Designing a minibinder against a DUF4920 protein

The surface our binder covers has three parts: loops bearing lysines and aromatic rings, strands presenting positively charged side chains, and a helix with exposed aspartates. It belongs to a DUF4920 domain-containing protein from Bacteriovoracales, and the sequence here may be just one domain.

The target: MKNEVTKKPFYGKEIKKTKAIALDKIIKNHSAYNNKDVVMEANVEKVCAKKGCWMTLQGSDKTFRVKFHDYSYFVPMSLIGKKVWVEGKVIRKTLSIKDTKHYLEDAGASKKEIAAVTKPSFEYRIVAKGVKVVN

The starting design, a helical minibinder of 81 residues: QESPRERIRRLYRRNPEKFDRFMDQLFAFYEAKGGDPDEAAELFDDPDFDFERFLDEAESMTPAEAAERIRERLRRRRRAQ

The two are predicted to dock like this:
């Protein structure tokens, strides 16, 4: 169904699974979940207001970025604050040493802290095939 | 005319790694400085902005430089309206 404001509570591929993992469990164990397909449960923190092209989920002490698989679907701002299930692959993204140093410099890190960067840094997100409102 | 969402798909499909790398850097910069990465999304509405060329140039920029280029383009666009 091509519905801009769907009456069905899902976006992308319909999630057929009946169980989900709390986002905080995945955050706490992110290396164990690297490159794993999961269904995660969390509250939506933010949605791209202009195009619906990105979304973040609220963890206990950090947010978790959602990338929509191939940008094949988008989500509405009405998801903000709702509890959702997100099905997809947890991915570790590598930030180069150059990019990591630039990020720290822009964030106001000390020269000592910047000089200590000798390895790429990693960020985790989910490449989501589908999103379902569960409230 | 190409919709902003169609443009996002096209830019992504042309070079997924470059597109994702740019978006990752932009998110990291805005999280660090307290800005809003949604600001960049407005440029997808500008048919005259050569996003493909910008993504190529951005590979040699810091996230701060890229963000300032985006803000400068948006200021110019808003003044023209």
């Amino acid at each position: 169904m091509k519905n801009e404001v769907t009456k069905k509570p899902f976006y992308g591929k319909e999630i057929k699974k009946t169980k989900a993992i709390a986002l905080d469990k995945i955050i706490k164990n992110h290396s164990a979940y690297n490159n794993k397909d999961v269904v995660m449960e969390a509250n939506v923190e933010k949605v791209c207001a202009k195009k619906g092209c990105w979304m973040t989920l609220q963890g206990s002490d950090k947010t978790f970025r959602v990338k929509f698989h191939d940008y094949s679907y988008f989500v509405p701002m009405s998801l903000i604050g709702k509890k959702v299930w997100v099905e997809g692959k947890v991915i570790r993204k590598t930030l180069s040493i150059k990019d990591t140093k630039h990020y720290l410099e822009d964030a106001g890190a000390s020269k000592k802290e910047i000089a200590a960067v000798t390895k790429p840094s990693f960020e985790y997100r989910i490449v989501a095939k589908g999103v379902k409102v569960v409230n | 005319q190409e919709s902003p969402r169609e443009r996002i798909r096209r830019l992504y499909r042309r070079n997924p790694e470059k597109f994702d790398r740019f978006m990752d850097q932009l998110f990291a910069f805005y999280e660090a400085k307290g800005g809003d990465p949604d600001e960049a999304a407005e440029l997808f509405d500008d048919p005259d902005f050569d996003f493909e060329r910008f993504l190529d140039e951005a590979e040699s920029m810091t996230p701060a430089e890229a963000a300032e280029r985006i803000r400068e383009r948006l200021r110019r666009r808003r003044r023209a309206q």

Every structure and binding effect we discuss is computed, and none is measured. In each trial, a script makes substitutions in the running best, and we compare the result with that design.

1. We begin with Arg5Lys, in the binder's first helix, where arginine hydrogen-bonds to the backbone of target Lys51 and rests against Phe74. Carrying this substitution, the binder is essentially unchanged in predicted binding, so we keep the starting design. Lysine holds on to Phe74 but loses the hydrogen bond, which suggests that this bond is dispensable here.

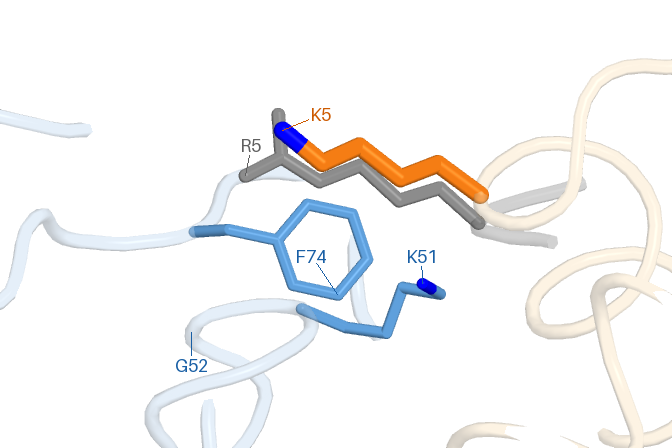
Arg5Lys beside target Lys51, Gly52 and Phe74, with the old side chain gray, the new one orange and target residues blue. In every panel, a dashed line is a polar contact in that particular model; a bond that most other predictions lack is treated as absent in the text.

2. Next comes Asp45Ser, in the third helix, where aspartate forms a salt bridge with target Lys51. The model expects binding to hold, and the running best stays. Serine hydrogen-bonds to the same lysine, so a neutral polar partner apparently serves about as well as a charged one.

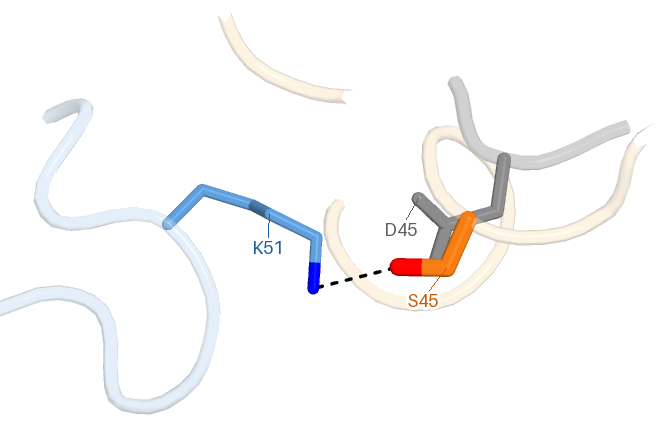
Asp45Ser with target Lys51.

3. Tyr12Phe removes a hydroxyl from the first helix. The tyrosine hydrogen-bonds to target Lys67 and lies against Lys67, Asp70 and Tyr71. In this binder, the substitution sharply reduces predicted binding, and we drop it. The model cannot place the variant reliably, but since the ring remains, the missing hydroxyl is the natural suspect.

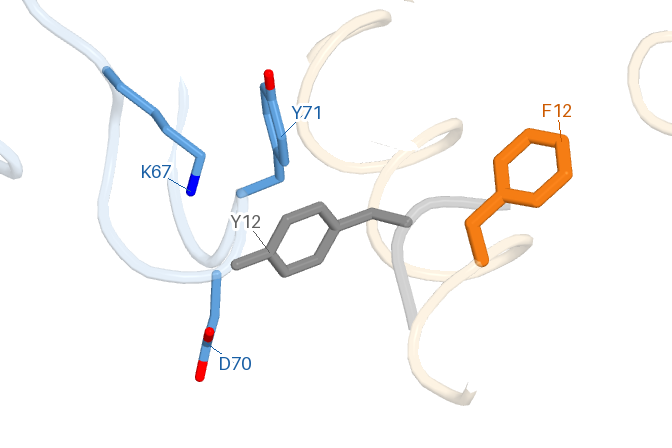
Tyr12Phe laid onto the earlier design's pose, with target Lys67, Asp70 and Tyr71.

4. Now take Ile8Val with Phe27Gln. In the first helix, Ile8 nestles against target Lys51, Tyr71 and Phe74; in the second, Phe27 meets target Trp54 and Arg65. The pair hurts predicted binding and is set aside. No trustworthy pose emerges. Both substitutions remove nonpolar surface next to aromatic rings, so either could be responsible.

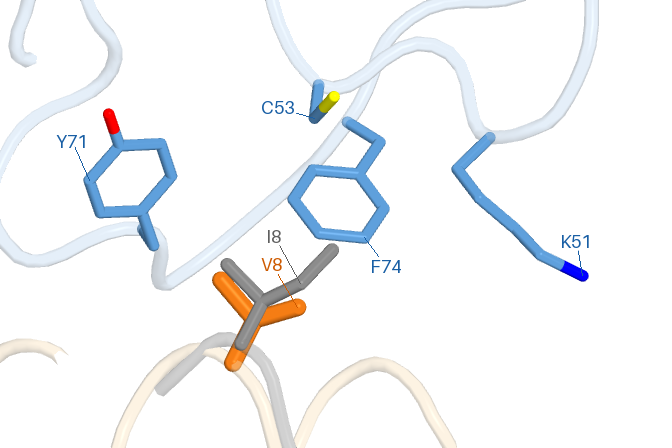
Ile8Val with target Lys51, Cys53, Tyr71 and Phe74.

5. Pro4Tyr comes with Lys33Met. Pro4, in the first helix, touches target Lys51, while Lys33, in the second, lies against target Asp106 and hydrogen-bonds to its backbone. When you put these into the binder, predicted affinity falls, so neither stays. The pose is uncertain, leaving us to guess between a crowded tyrosine and a methionine that lacks lysine's amino group.

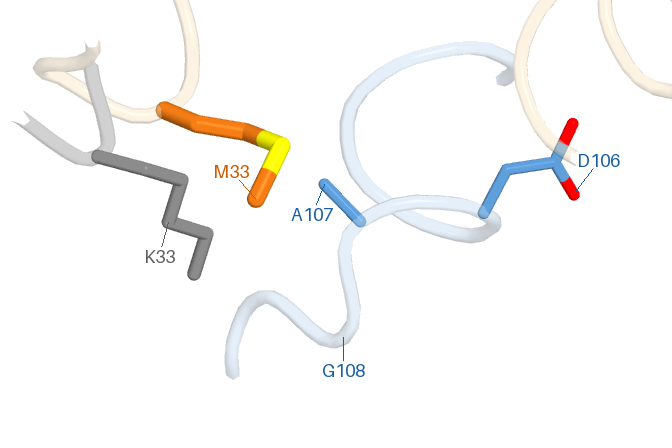
Lys33Met with target Asp106, Ala107 and Gly108.

6. Arg5Phe and Lys33Leu replace the side chains that hydrogen-bond to the backbones of target Lys51 and Asp106, respectively. Carrying both, the binder is severely impaired in predicted binding, and we discard them. There is no dependable pose to inspect. Two positive charges give way to hydrophobic groups, which may matter, but we cannot apportion the loss.

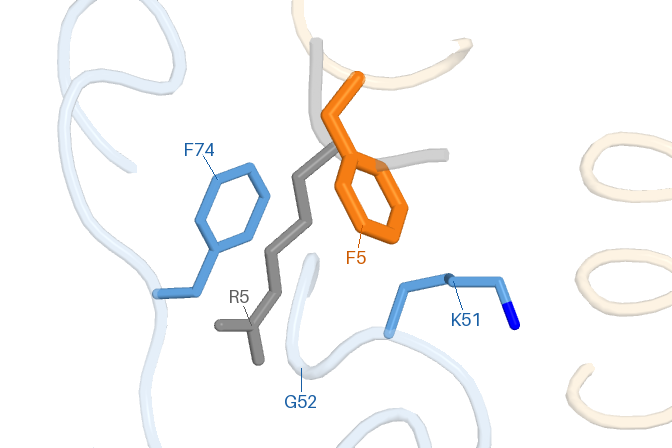
Arg5Phe laid onto the earlier design's pose, with target Lys51, Gly52 and Phe74.

7. In the second helix we try Phe27Ile and Ala28Met. Phe27 sits against target Trp54 and Arg65, and Ala28 against Tyr103. The model expects binding to stay about level, so the starting design remains. Isoleucine keeps the ring's partners, and methionine adds target Leu95. Meanwhile, binder Tyr12 shifts its hydrogen bond from target Lys67 to Asp70, and binder Glu31 pairs with target Arg65. Position 27 seems able to manage with a nonaromatic hydrophobe, at least in this combination.

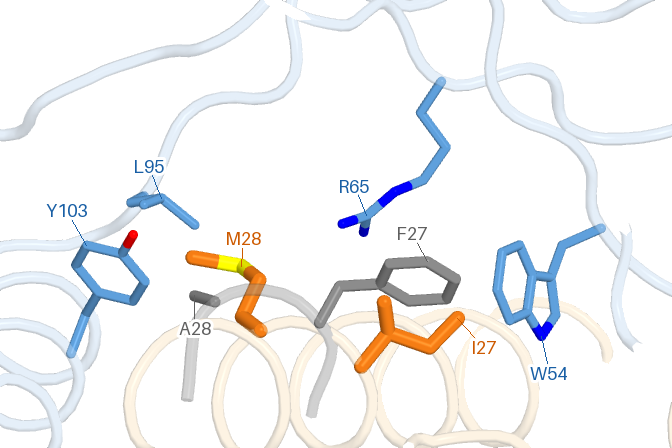
Phe27Ile and Ala28Met with target Trp54, Arg65, Leu95 and Tyr103.

8. Asp38Ser is in the third helix, where aspartate presses against target Cys48, Ala49 and Lys50 and hydrogen-bonds to the Ala49 backbone. This substitution boosts predicted binding and becomes part of the running best. Serine keeps the hydrogen bond and the contact with Ala49, while binder Ala41 trades its contact with target Lys50 for a backbone hydrogen bond to Lys51. A small, uncharged polar group probably sits more comfortably against this loop.

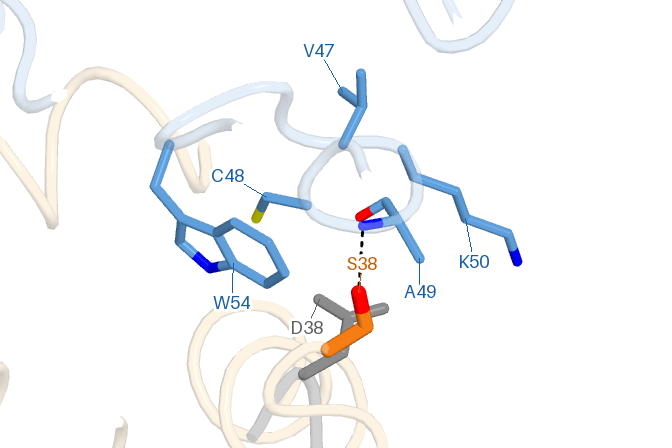
Asp38Ser with target Val47, Cys48, Ala49, Lys50 and Trp54.

9. Ile8Ala shortens the side chain now surrounded by target Lys51, Cys53, Tyr71 and Phe74. It hurts predicted binding badly, and isoleucine stays. The model finds no convincing placement for the variant. This time the substitution is alone, and the likely explanation is that a methyl group cannot fill the hydrophobic space.

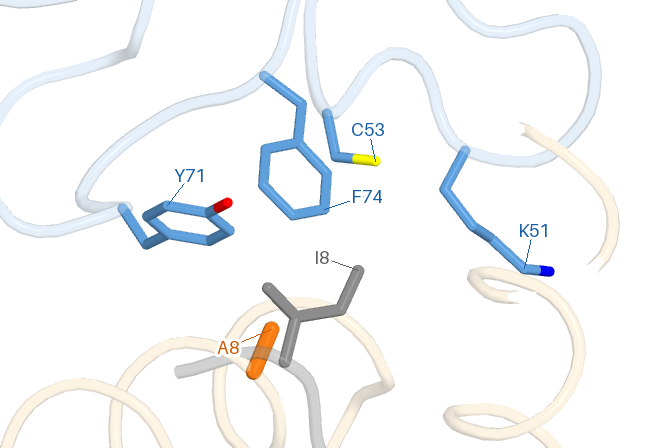
Ile8Ala with target Lys51, Cys53, Tyr71 and Phe74.

10. Back in the second helix, we pair Asp20Trp with Ala28Leu. Asp20 makes a salt bridge to target Lys67, and Ala28 touches Tyr103. With these in the binder, predicted affinity falls steeply, and we keep neither. Leucine still meets Tyr103, but tryptophan lies against target Val127, and binder Tyr12 loses its hydrogen bond to Lys67. Disturbance around that lysine is a plausible cause, although binder Asp24 picks up a salt bridge to it and leucine may share the blame.

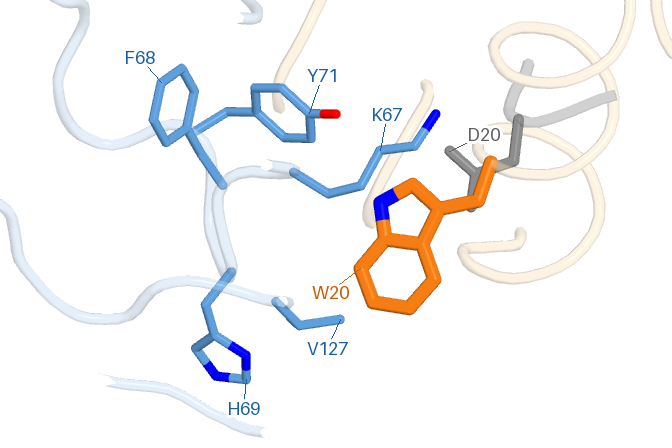
Asp20Trp with target Lys67, Phe68, His69, Tyr71 and Val127.

11. Consider Ser38Thr with Thr62Val. Ser38 hydrogen-bonds to the backbone of target Ala49, while Thr62, in a binder loop, only grazes target His102 and Asp106. Carrying the pair, the binder is greatly impaired in predicted binding, so we leave it behind. Valine brushes Asp106. Threonine contacts target Cys48 and Trp54 without the Ala49 bond, and the bonds from binder Tyr12 to Lys67 and Ala41 to Lys51 disappear. Its extra methyl may fit poorly, though this trial cannot isolate that.

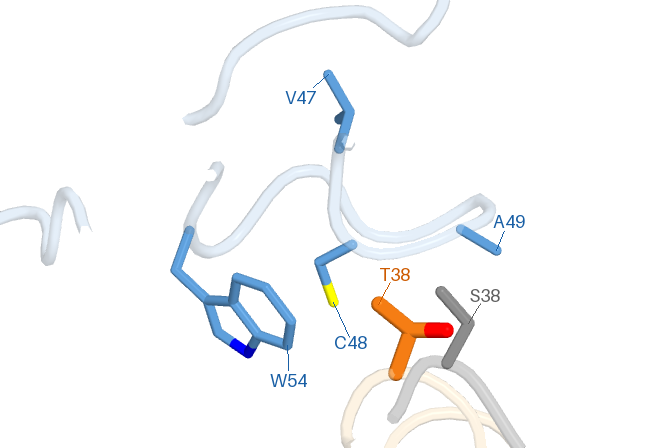
Ser38Thr with target Val47, Cys48, Ala49 and Trp54.

12. Ser38Ala and Ala41Gly trim the third helix, where these residues hydrogen-bond to target Ala49 and Lys51, respectively. The model expects binding to fall a long way, and the running best stands. Glycine keeps its backbone bond, but alanine hardly reaches Ala49. The lost hydroxyl could explain this, as could glycine's tendency to loosen a helix.

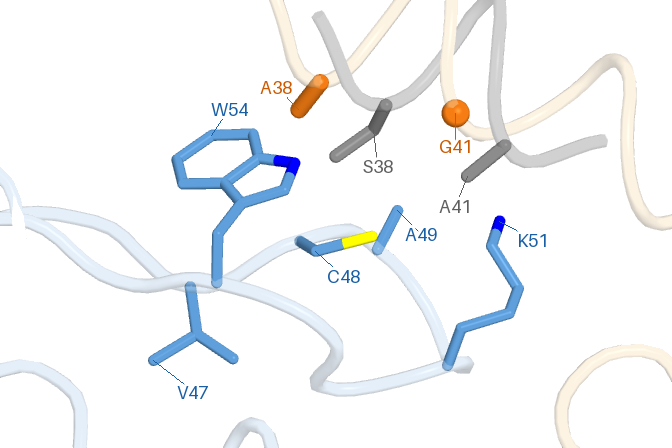
Ser38Ala and Ala41Gly with target Val47, Cys48, Ala49, Lys51 and Trp54.

13. We revisit Tyr12Phe, now with Ser38 present and the tyrosine hydrogen-bonding to both target Lys67 and Asp70. In this binder, it reduces predicted binding and is not retained. The ring still lies against target Asp70 and Tyr71, but both hydrogen bonds and the Lys67 contact are gone. Losses in two backgrounds point to the hydroxyl.

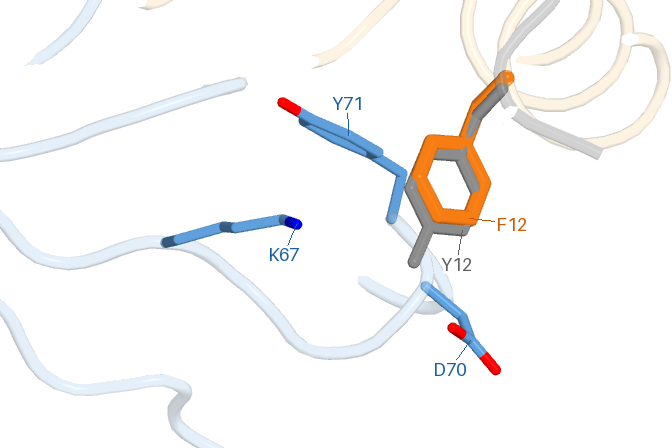
Tyr12Phe with target Lys67, Asp70 and Tyr71.

14. Met23Val and Gln25Arg both lie in the second helix. Met23 skims target Trp54, Arg65 and Tyr71, and Gln25 has no lasting target contact. Together they help predicted binding, and both enter the running best. Valine remains peripheral, while arginine forms a salt bridge with target Asp99, and binder Lys33 gains contact with target Asp106. The new charge pair is an appealing explanation, though valine may contribute. Binder Ala41 loses its bond to target Lys51, so that bond appears inessential.

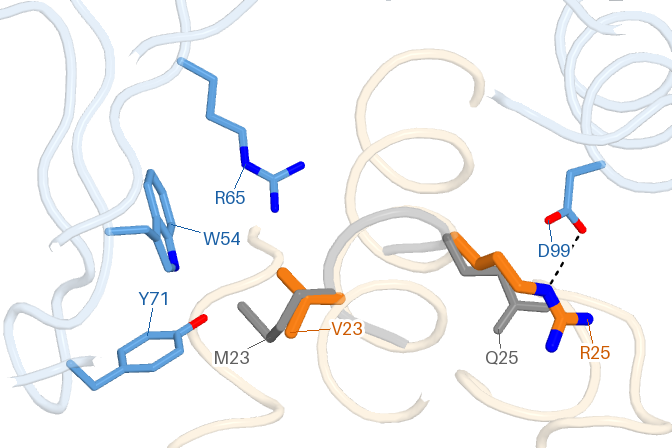
Met23Val and Gln25Arg with target Trp54, Arg65, Tyr71 and Asp99.

15. Arg25Glu reverses the charge facing target Asp99, and comes with Glu59Leu, at a fourth-helix position without steady target contact. When you put these in, predicted affinity falls, so both are dropped. Glutamate touches target Tyr103 and loses the salt bridge, binder Ala32 and Lys33 give up contacts with the target helix, and leucine gains none. This fits a preference for positive charge at 25, without excluding an effect of leucine.

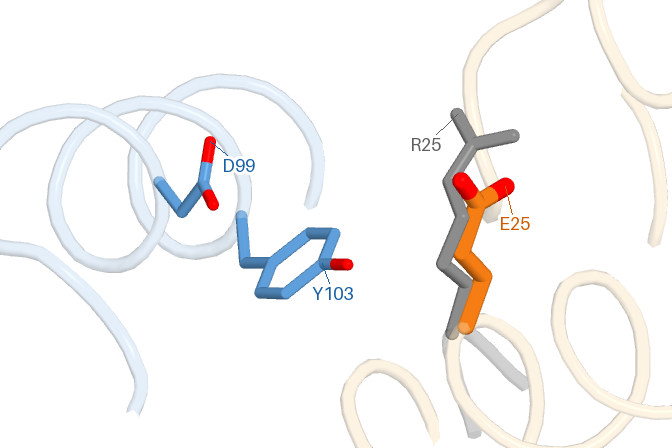
Arg25Glu with target Asp99 and Tyr103.

16. Ala32Arg lengthens a second-helix residue tucked against target Tyr103, Asp106 and Ala107. Carrying it, the binder is impaired in predicted binding, and alanine stays. Of those partners, arginine keeps only Ala107. Even with an aspartate nearby, a close fit seems to matter more here than positive charge.

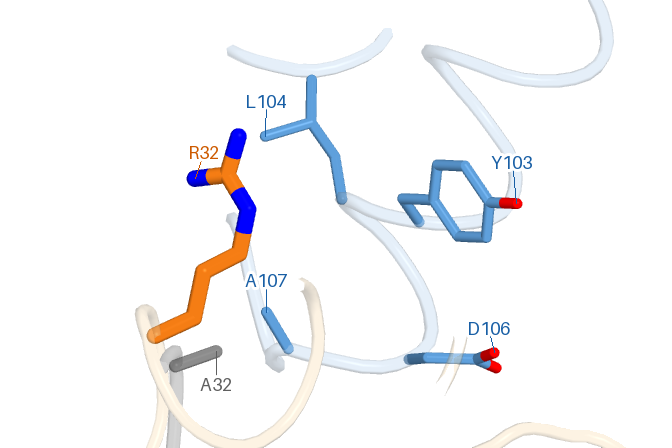
Ala32Arg with target Tyr103, Leu104, Asp106 and Ala107.

17. Now we combine Arg5His with Arg77Phe. Arg5 hydrogen-bonds to the backbone of target Lys51 and touches Phe74, while Arg77, in the fifth helix, has no steady partner on the target. The model expects binding to rise, and we carry both forward. Histidine preserves arginine's interactions and also packs against Lys51, so a compact polar ring may suit this spot. Phenylalanine makes no stable contact but could act indirectly. The gain comes despite binder Arg78 approaching the like-charged target Lys50.

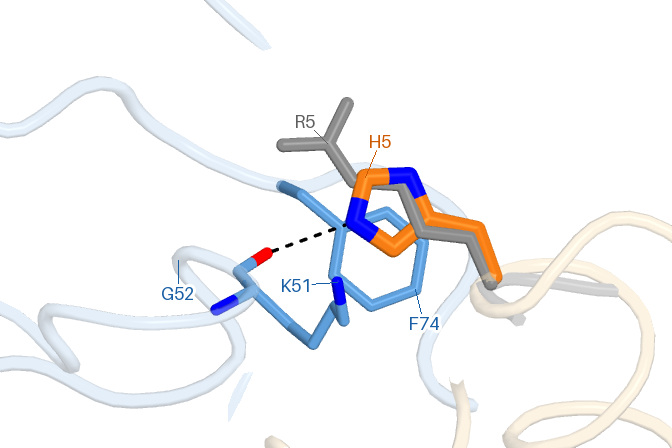
Arg5His with target Lys51, Gly52 and Phe74.

18. Ala32Arg returns, with Ala40Leu in the third helix. Ala32 rests against target Tyr103, Asp106 and Ala107, and Ala40 has no consistent target contact. The pair reduces predicted binding and is not adopted. Leucine finds no partner. Arginine touches target Ala107 and Ala109 and forms a salt bridge with Glu113, but again loses Tyr103 and Asp106. Binder His5 and Ile8 also leave target Lys51, as His5 and Arg9 bond to target Tyr71 and Asp70. The new bonds apparently do not repay the lost packing.

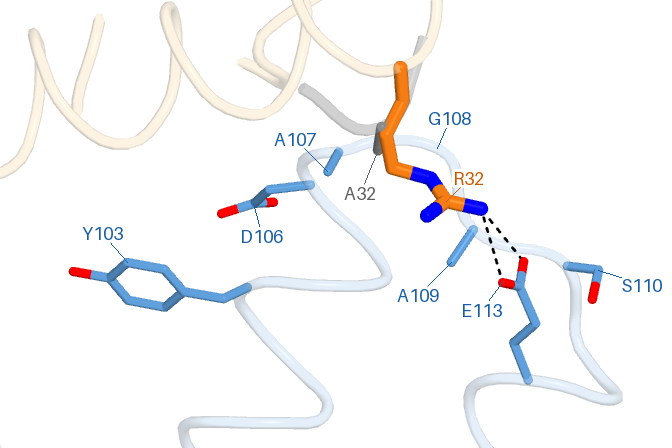
Ala32Arg with target Tyr103, Asp106, Ala107, Gly108, Ala109, Ser110 and Glu113.

19. Here Ala32Arg is joined by Phe29Ser, also in the second helix. Phe29 lies against target Asp106, which Ala32 touches along with Tyr103 and Ala107. The combination hurts predicted binding, and the running best is unchanged. Serine loses touch with the target, while arginine keeps Ala107 and again pairs with Glu113. Both positions let go of Asp106, which probably outweighs that salt bridge.

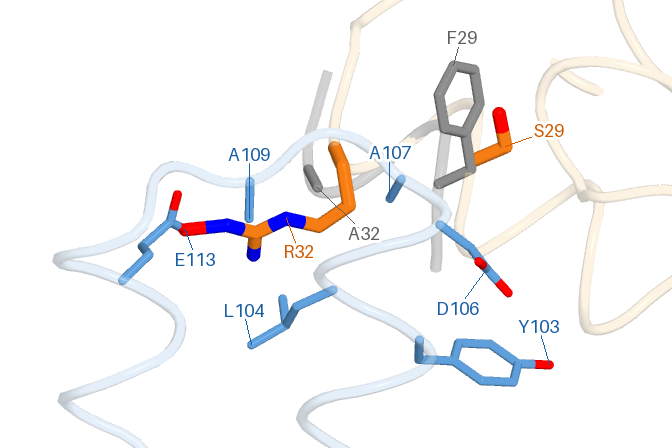
Ala32Arg and Phe29Ser with target Tyr103, Leu104, Asp106, Ala107, Ala109 and Glu113.

The best design overall is the one from trial 17, carrying Arg5His, Met23Val, Gln25Arg, Asp38Ser and Arg77Phe. Its predicted binding is far better than the start's, and its interface is modelled with confidence.

The final sequence: QESPHERIRRLYRRNPEKFDRFVDRLFAFYEAKGGDPSEAAELFDDPDFDFERFLDEAESMTPAEAAERIRERLRRFRRAQ

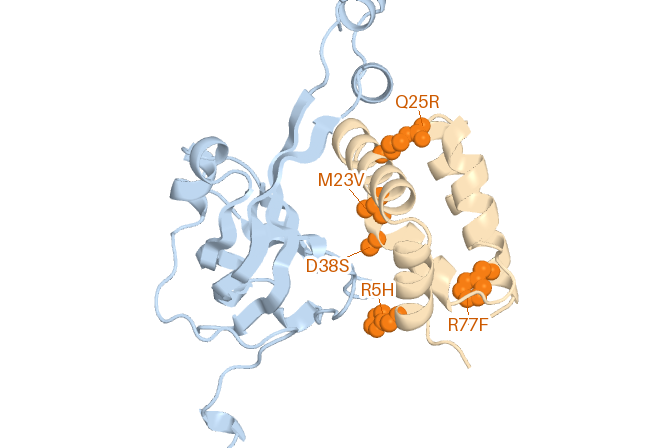
The final complex, with the target pale blue, the binder pale orange and side chains that differ from the start as orange spheres.

So what does this target want? Along the binder's first helix, the predictions favor a full-sized hydrophobic side chain at 8, against target Tyr71 and Phe74, and tyrosine at 12, offering its hydroxyl to target Lys67. Histidine suits position 5, though it arrives with a second substitution.

Along the second helix, the favored design matches charges: Asp20 to target Lys67, Asp24 to target Arg65 and Arg125, and Arg25 to target Asp99. Asp24 goes untested, and the evidence for 20 and 25 comes from paired substitutions. It also keeps a hydrophobe at 27 against target Trp54, Phe29 and Lys33 against target Asp106, and a small residue at 32.

In the third helix, the predictions favor serine at 38, beside target Ala49. Its hydrogen bond is not evident in the final model, so compact size may be part of its appeal. Position 45 accepts aspartate or serine opposite target Lys51.

They argue against shrinking Ile8, removing the hydroxyl of Tyr12 or putting arginine at 32. More tentatively, they discourage bulk at 20, negative charge at 25, hydrophobic replacements for Lys33, and threonine or alanine at 38.